The target was an XRE-family HTH domain transcriptional regulator from Selenomonadaceae.

Target sequence (residues cited without a prefix): MDTIGYYIRTRRQELNMSQVELGEKIGKSSQVISNWERGYTKGVSVEDLKNLARALDVDIKYFFPAIGNAQAKCPPVVDKRLQKIIHIYPQLDEHTKDIIDAVIKVAKRRMK

Starting antibody Fv (heavy chain H: and light chain L:, each numbered sequentially): VH: QITLKESGPTLVKPTQTLTLTCTFSGFSLSEIRVRYSWIRQPPGKALEWLASIFPRDNKVYNPSLKSRLTVTKDTSKNQVVLTMTNMDPVDTATYYCARQENFQIIYWGQGTLVTVSS VL: DIQMTQSPSSLSTSVGDRVTITCRASQDISKYLAWYQQKPGKAPKLLIYDADTLQSGVASRFSGSGSGTDFTFTISSLQPEDVATYFCQQDETANPTFGQGTKLEIK

Here is the predicted structure of the unmutated complex.
Amino acid sequence: MDTIGYYIRTRRQELNMSQVELGEKIGKSSQVISNWERGYTKGVSVEDLKNLARALDVDIKYFFPAIGNAQAKCPPVVDKRLQKIIHIYPQLDEHTKDIIDAVIKVAKRRMK
Amino acid sequence: QITLKESGPTLVKPTQTLTLTCTFSGFSLSEIRVRYSWIRQPPGKALEWLASIFPRDNKVYNPSLKSRLTVTKDTSKNQVVLTMTNMDPVDTATYYCARQENFQIIYWGQGTLVTVSS
Amino acid sequence: DIQMTQSPSSLSTSVGDRVTITCRASQDISKYLAWYQQKPGKAPKLLIYDADTLQSGVASRFSGSGSGTDFTFTISSLQPEDVATYFCQQDETANPTFGQGTKLEIK
Repeated sequence: MDTIGYYIRTRRQELNMSQVELGEKIGKSSQVISNWERGYTKGVSVEDLKNLARALDVDIKYFFPAIGNAQAKCPPVVDKRLQKIIHIYPQLDEHTKDIIDAVIKVAKRRMK
Repeated sequence: QITLKESGPTLVKPTQTLTLTCTFSGFSLSEIRVRYSWIRQPPGKALEWLASIFPRDNKVYNPSLKSRLTVTKDTSKNQVVLTMTNMDPVDTATYYCARQENFQIIYWGQGTLVTVSS
Repeated sequence: DIQMTQSPSSLSTSVGDRVTITCRASQDISKYLAWYQQKPGKAPKLLIYDADTLQSGVASRFSGSGSGTDFTFTISSLQPEDVATYFCQQDETANPTFGQGTKLEIK
């Protein structure tokens, strides 16, 4: 699942804006901005999203792009298994995506 | 495998314009999560970031050098190009191109030493 | 600009020793700090990002901690191949800045 925090940080940095500067524009502390960017987004209201869109000069839809975002072109993928995963992933329900996340987490713990 | 290679002159005279090209190959999951940067390192000194180019072609420059720098990207050629005007001996450094994925600089070129002297 | 002050500038220790390097940011950078290893003639290699997250393929003897302005990098048991210069780098803004480096040598 893409997080709103990823898109906040990306756009803020495209504008060369600090967390303090963004917080000032929307009436939030830099700590709140930091928490949102790091994935702690349960407290993000619709009003917060509107303020973020305005401050970051984006449409509110920017925070919710579809999986497999059409805005980017990938170089040719040599690994056919990875290509298959990329193709089918947007069609998966959230439960199945959570299972994939869990598998990756376990696999990363076993890597040295 | 993603690889990056810097190319361009290794010797430049003072006042001349330096043009470096970074050619990248391989693949990645998504261009929207990728940035390209130029970073230099004078001999024996700290790394200094010069410029970055974002997927949507936004460009950010080191403020102290901004008037001298231009960065461009040509995705059809898999190239990122840095131009730096009015070179001076203090600009002698190894110049790296770098690729950031999900905010981390993971891939670096081997670097190219550019010497600025008469 | 966010200035990164790194300490010590050089360090000489023995194989098997614990190594600690510190980095201080001139302002709050949350956990947006990375540690790199650079060997002579080579490009830097990312070891740790987000202050404490180990990059894939990096040995577990490397670790990091900290948040805000004060950060620590640790090698739990120094190995001969760890001779290098180590840098911290902030990426809170799109204008990353680097510490001056710590040159690590073995006695």

All structures and outcomes here were predicted by computation, and none was checked by experiment.

What H:S28Y, H:R33E and L:T93S did together was reduce predicted binding, so the starting design remained the baseline. H:R33 had formed a salt bridge with D2 and rested against Y6. Glutamate kept only the Y6 contact, and the pose shifted, possibly through repulsion from D2. L:S93 also lost the packing on S18, while H:Y28 found no lasting partner.

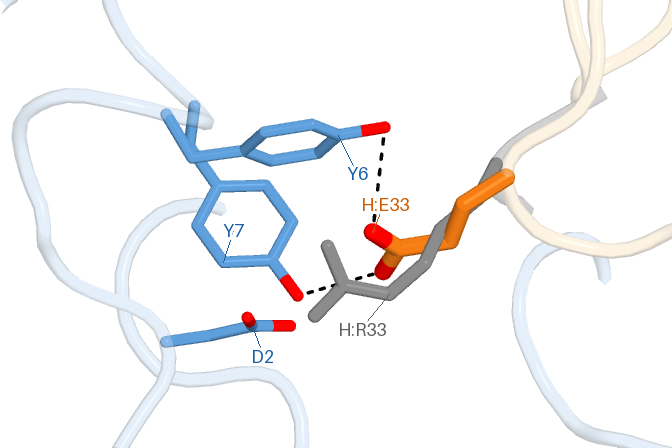
H:R33E near D2, Y6 and Y7, with the old side chain gray, the new one orange and target residues blue. Throughout, dashed lines are the polar contacts of just the one model drawn; the description keeps to bonds found in a majority of the models.

With H:F27L and H:F103Y made, binding was likely to be poorer. H:F103 had lain against Y6, R9 and T10 on a target helix, and tyrosine lost T10. Since H:27 had no stable contact either way, the added hydroxyl was the likelier cause. Neither mutation was kept.

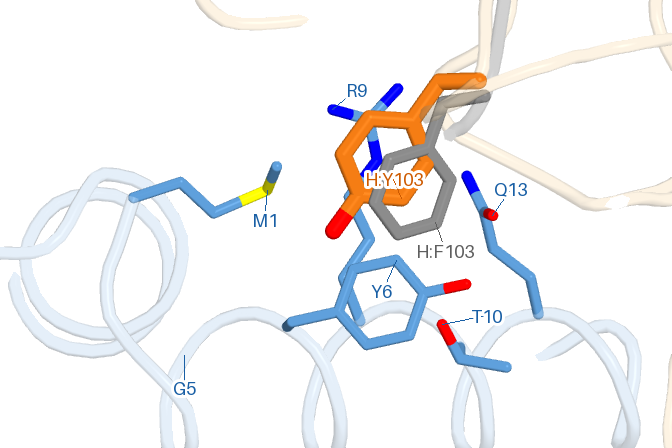
H:F103Y beside Y6, R9, T10 and Q13.

The H:S30T, H:F103I variant showed sharply reduced predicted binding and was dropped. It could not be placed reliably on the target. Branched isoleucine may have been a poor substitute for the flat ring, although its effect was not separated from that of H:S30T.

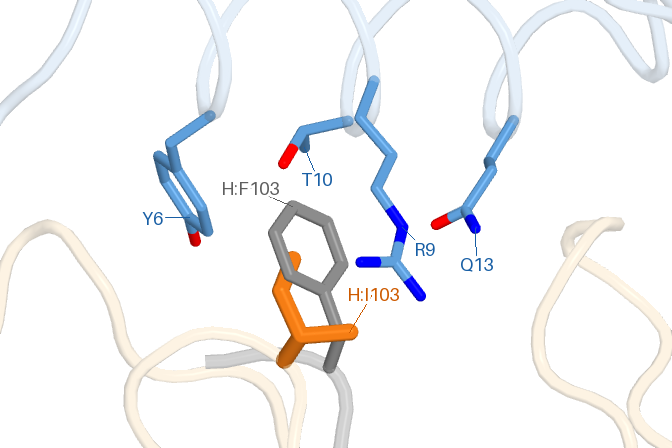
H:F103I beside Y6, R9, T10 and Q13.

Under H:R56Y and L:Y32Q, predicted affinity fell steeply, with no dependable pose, and the baseline stood. H:R56 had paired with E14, while L:Y32 had packed against R9 and R38 and hydrogen-bonded to E37. Losing either the charge or the aromatic ring could have been responsible.

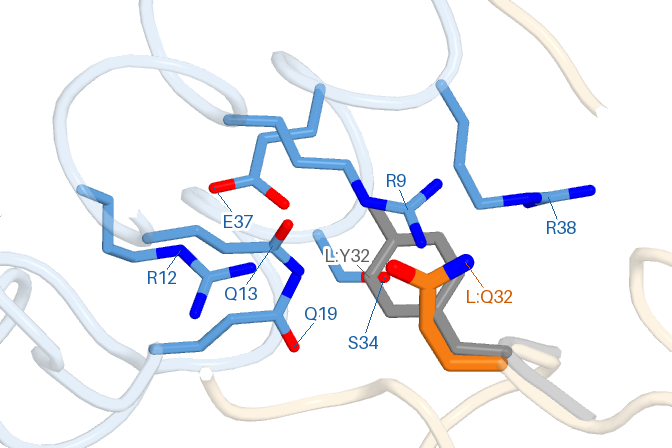
L:Y32Q laid onto the earlier pose, near R9, E37 and R38.

What H:S28R and H:I32L did, basically, was leave predicted binding as it was. H:28 still had no regular partner, and H:32 exchanged packing on A72 for a glancing touch of Y6, suggesting that the A72 contact mattered little. The baseline was retained.

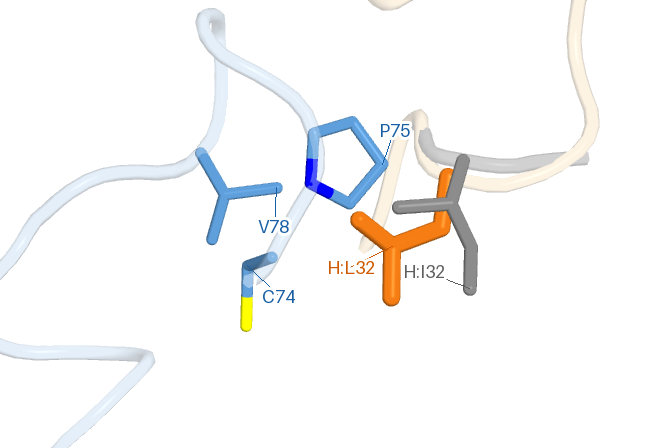
H:I32L near C74, P75 and V78, with the old binder laid onto the new pose.

If H:R33E and H:R35I were made, weaker binding was expected, and the pair was set aside. H:E33 gained a backbone hydrogen bond to Y6 but lost the D2 salt bridge, and nonpolar H:I35 could not replace arginine's hydrogen bond to Q13. The shifted pose added light-chain contacts with S18 and Q19, apparently too little to compensate.

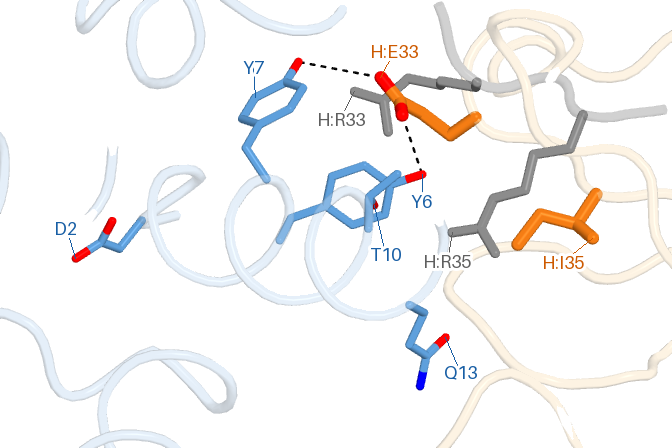
H:R33E and H:R35I near D2, Y6 and Q13.

The H:S30L, H:E31M variant showed essentially unchanged predicted binding and was not adopted. Neither CDR-H1 position engaged the target consistently before or after, so the new hydrophobic side chains probably had nothing to bury against.

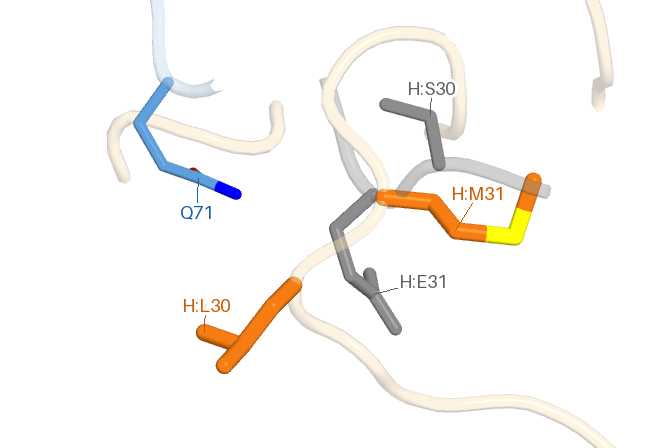
H:S30L and H:E31M near Q71, with the old binder laid onto the new pose.

Under L:S30G and L:K31D, modelled affinity moved downward, so the baseline held. Aspartate turned a like-charge encounter with R38 into a salt bridge, but glycine gave up the serine's hydrogen bond to S34. The binder also shifted and lost packing on T10, N16 and S18. These losses may have outweighed the better charge match.

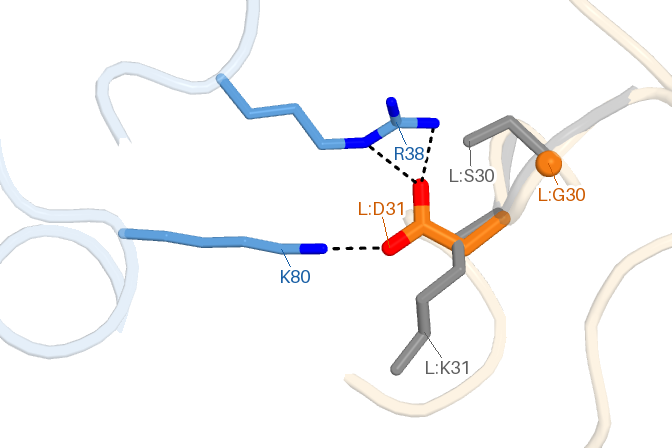
L:K31D and L:S30G near R38 and K80, with the old binder laid onto the new pose.

What H:S30G, H:F103I and L:N95R did was weaken predicted binding, and none was kept. Isoleucine reached Y6 and R9 but, like tyrosine, missed T10. H:G30 had no stable contact, and L:95 still only grazed N16. The drop was smaller than in the earlier H:F103I variant, so the accompanying mutations seemed to matter too.

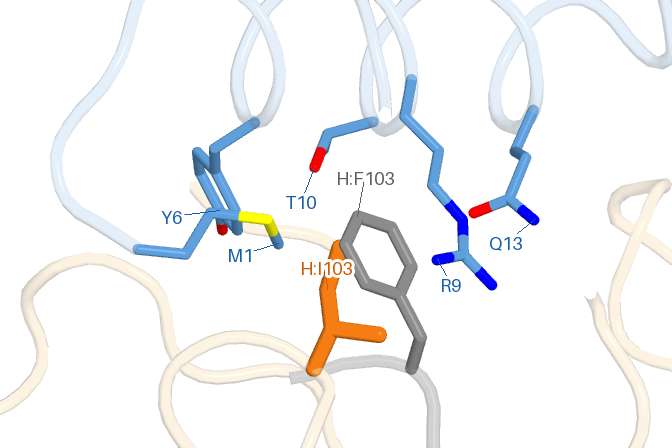
H:F103I near M1, Y6, R9 and T10.

With H:F27L, H:N58H and L:E92S made, binding was likely to be comparable, leaving the baseline in place. L:S92 kept the backbone hydrogen bonds to R12 and Q13 but lost the R12 salt bridge and the Q19 contacts. The H:R33 bridge to D2 also disappeared. H:H58 added a hydrogen bond to the E14 backbone, perhaps offsetting these losses.

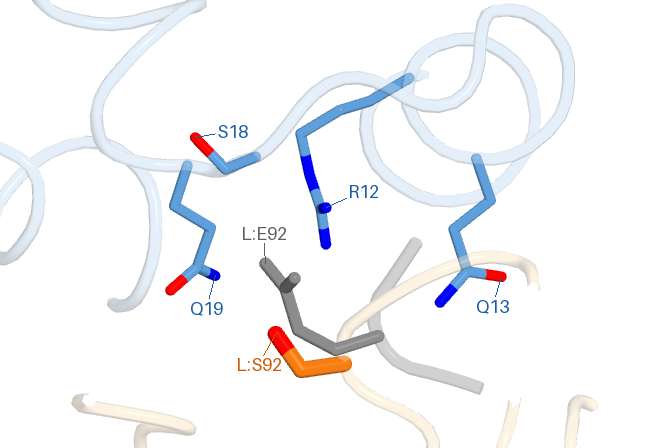
L:E92S near R12, Q13, S18 and Q19.

The H:I32L, L:S30Q, L:K31E variant showed reduced predicted binding and was discarded. L:E31 formed a salt bridge with R38, but L:Q30 merely leaned on S34 where serine had hydrogen-bonded, H:L32 lost A72, and the pose moved. Again, replacing L:S30 may have masked any benefit from the neighboring acid.

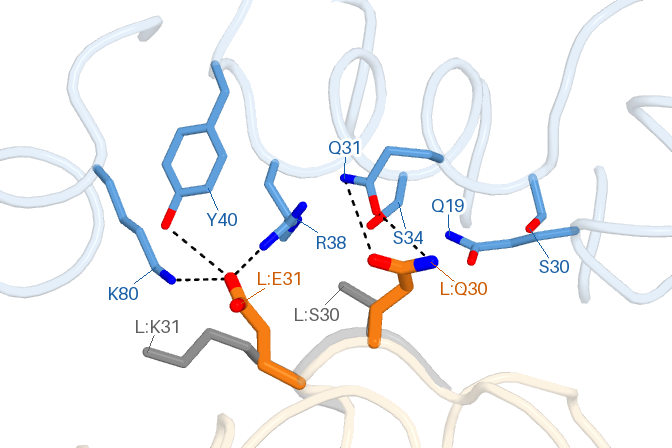
L:S30Q and L:K31E near Q19, S34 and R38, with the old binder laid onto the new pose.

Under H:S28W and H:F103D, computed affinity declined, and the baseline stayed. Aspartate held on to Y6 alone in a shifted pose, while the tryptophan found no steady partner. Despite the nearby R9, no salt bridge formed, suggesting that H:103 needed nonpolar surface more than charge.

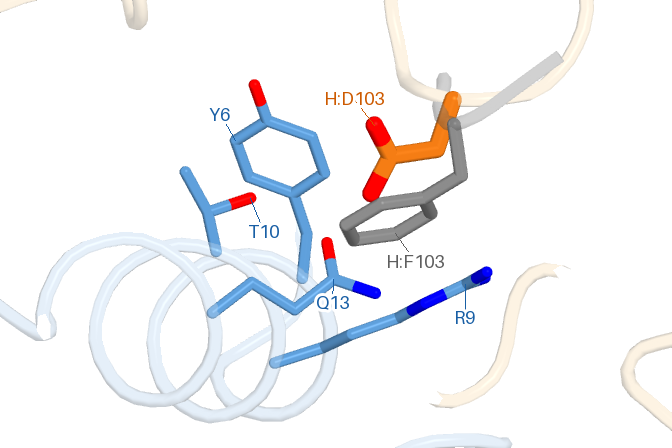
H:F103D beside Y6, R9, T10 and Q13.

What H:E31V and L:Y32K did was cut predicted binding severely, leaving no trustworthy pose, and both were dropped. H:E31 had made no lasting contact, so suspicion fell on L:Y32K, which removed the ring and brought positive charge toward R9 and R38.

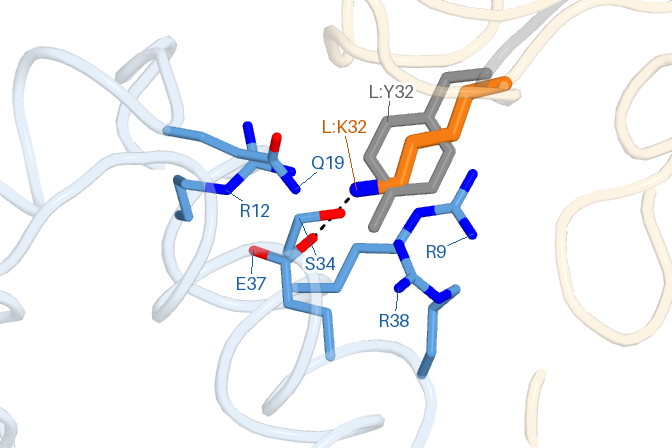
L:Y32K near R9, R12, E37 and R38.

If H:F27T and H:R33K were made, similar binding was expected, and the baseline was unchanged. Lysine preserved both the D2 salt bridge and the packing against Y6, consistent with either basic residue serving here. H:27 remained without a stable contact.

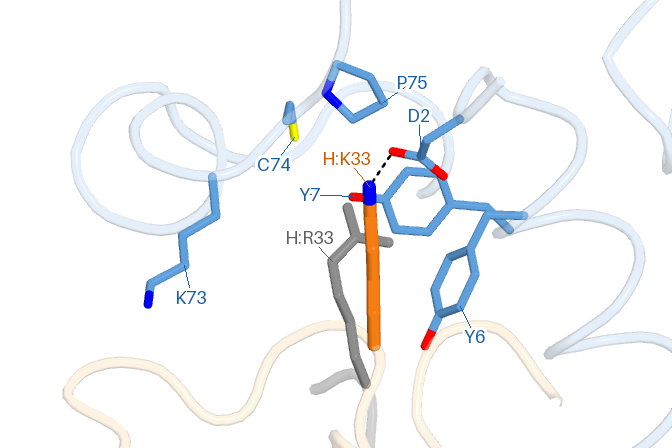
H:R33K near D2, Y6 and Y7.

The L:E92D, L:N95Q variant showed improved predicted binding and became the baseline. The shorter aspartate kept glutamate's bonds to R12, Q13 and Q19 and also packed against S18. L:Q95 made a backbone hydrogen bond with N16, which asparagine had only brushed, and L:D28 gained a hydrogen bond to the target's S30. CDR-L3 seemed to fit more closely, though neither mutation could be credited alone.

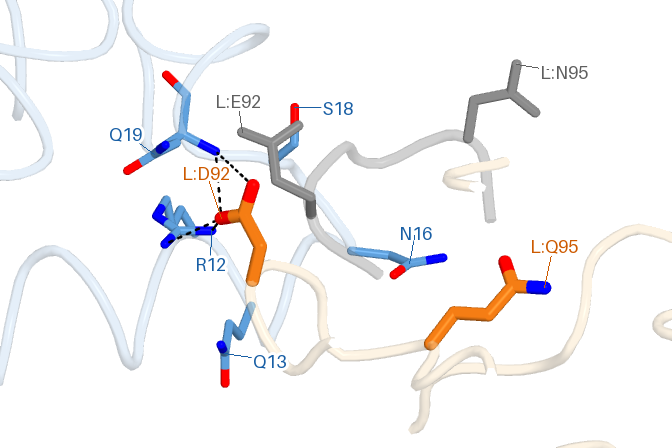
L:E92D and L:N95Q near R12, Q13, N16, S18 and Q19.

Under H:V60K and L:S30L, predicted affinity dropped far below the new baseline, and the pair was rejected. H:K60 hydrogen-bonded to the E14 backbone but lost valine's packing on N16. L:L30 traded the S34 hydrogen bond for contact with Q31, while L:D28 lost its new bond and L:K31 and L:Y32 stopped packing against R38. The bulkier leucine may have dislodged CDR-L1.

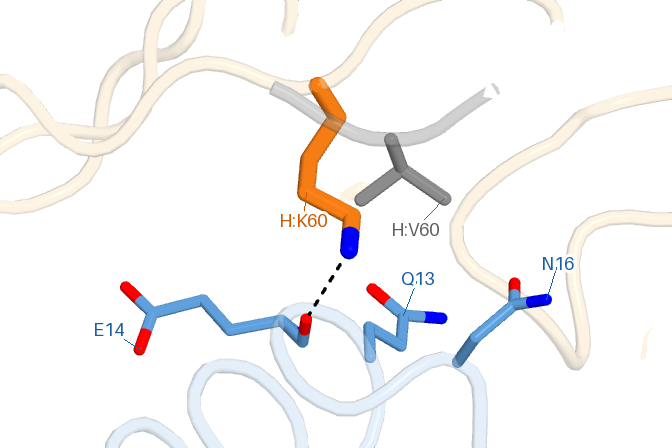
H:V60K near Q13, E14 and N16.

What H:Q100L and L:K31D did was boost predicted binding, and both joined the baseline. L:D31 again replaced the like-charge pairing at R38 with a salt bridge. This time L:S30 was intact, and in the shifted pose both it and L:D92 gained hydrogen bonds to Q19. The charge reversal was a plausible cause, although H:L100, with no consistent target contact, could have helped indirectly.

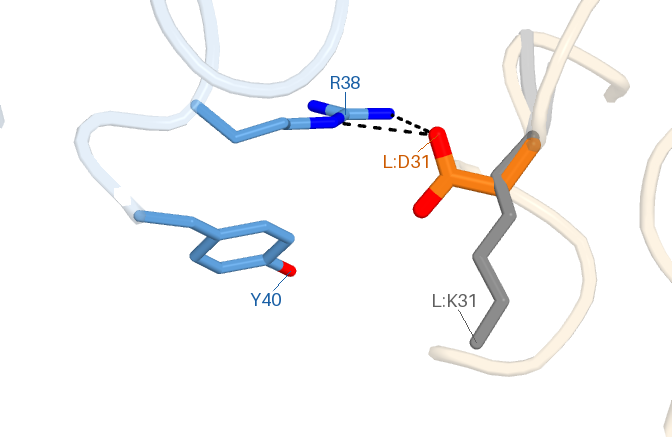
L:K31D near R38 and Y40, with the old binder laid onto the new pose.

With H:I105M, L:D91T and L:P96G made, binding was likely to be better, and all three were carried forward. L:T91 kept the backbone hydrogen bonds to R9 and Q13 but lost the R9 salt bridge, and the other two positions had no steady contacts. As the pose shifted, H:F54 reached T10 and H:R56 reached Y62, while H:N58 lost a hydrogen bond to the E14 backbone. The contacts did not clearly explain the gain.

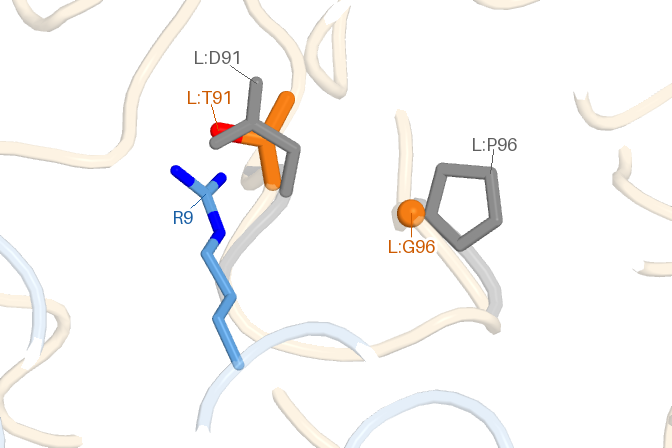
L:D91T and L:P96G near R9, with the old binder laid onto the new pose.

That variant was the best overall, carrying H:Q100L, H:I105M, L:K31D, L:D91T, L:E92D, L:N95Q and L:P96G. It was predicted to bind far better than the starting design, with a confidently modelled interface.

Final sequence: VH: QITLKESGPTLVKPTQTLTLTCTFSGFSLSEIRVRYSWIRQPPGKALEWLASIFPRDNKVYNPSLKSRLTVTKDTSKNQVVLTMTNMDPVDTATYYCARLENFQMIYWGQGTLVTVSS VL: DIQMTQSPSSLSTSVGDRVTITCRASQDISDYLAWYQQKPGKAPKLLIYDADTLQSGVASRFSGSGSGTDFTFTISSLQPEDVATYFCQQTDTAQGTFGQGTKLEIK

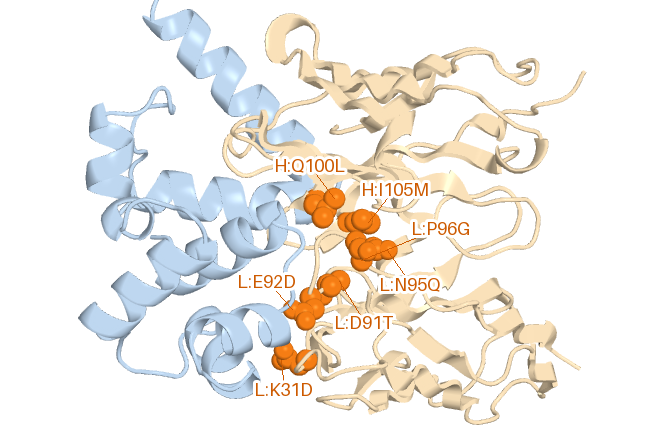
The final complex, with the target pale blue, the binder pale orange and side chains that differ from the start as orange spheres.

Taken together, the predictions favored two aromatic anchors: phenylalanine at H:103 against Y6, R9 and T10, and tyrosine at L:32 against R9, Q19 and R38, with a hydrogen bond to E37. Around them they favored matched charges, with arginine or lysine at H:33 for D2, H:R56 for E14, L:D92 for R12, and L:D31 joining L:D50 at R38. The preferred design also kept a small polar serine at L:30, held Q13 with H:R35 and H:F54, and used CDR-L3 for backbone hydrogen bonds with R9, R12, Q13 and N16.

The predictions disfavored variants that replaced either anchor or L:S30, or put an acid at H:33, and likewise those that replaced H:R35, H:R56 or H:V60, though each of these mutations came with others. Changes from H:27 to H:32 brought no evident benefit. A new salt bridge alone did not ensure better predicted binding, and appeared to help only when the neighboring loop residues still fitted the target.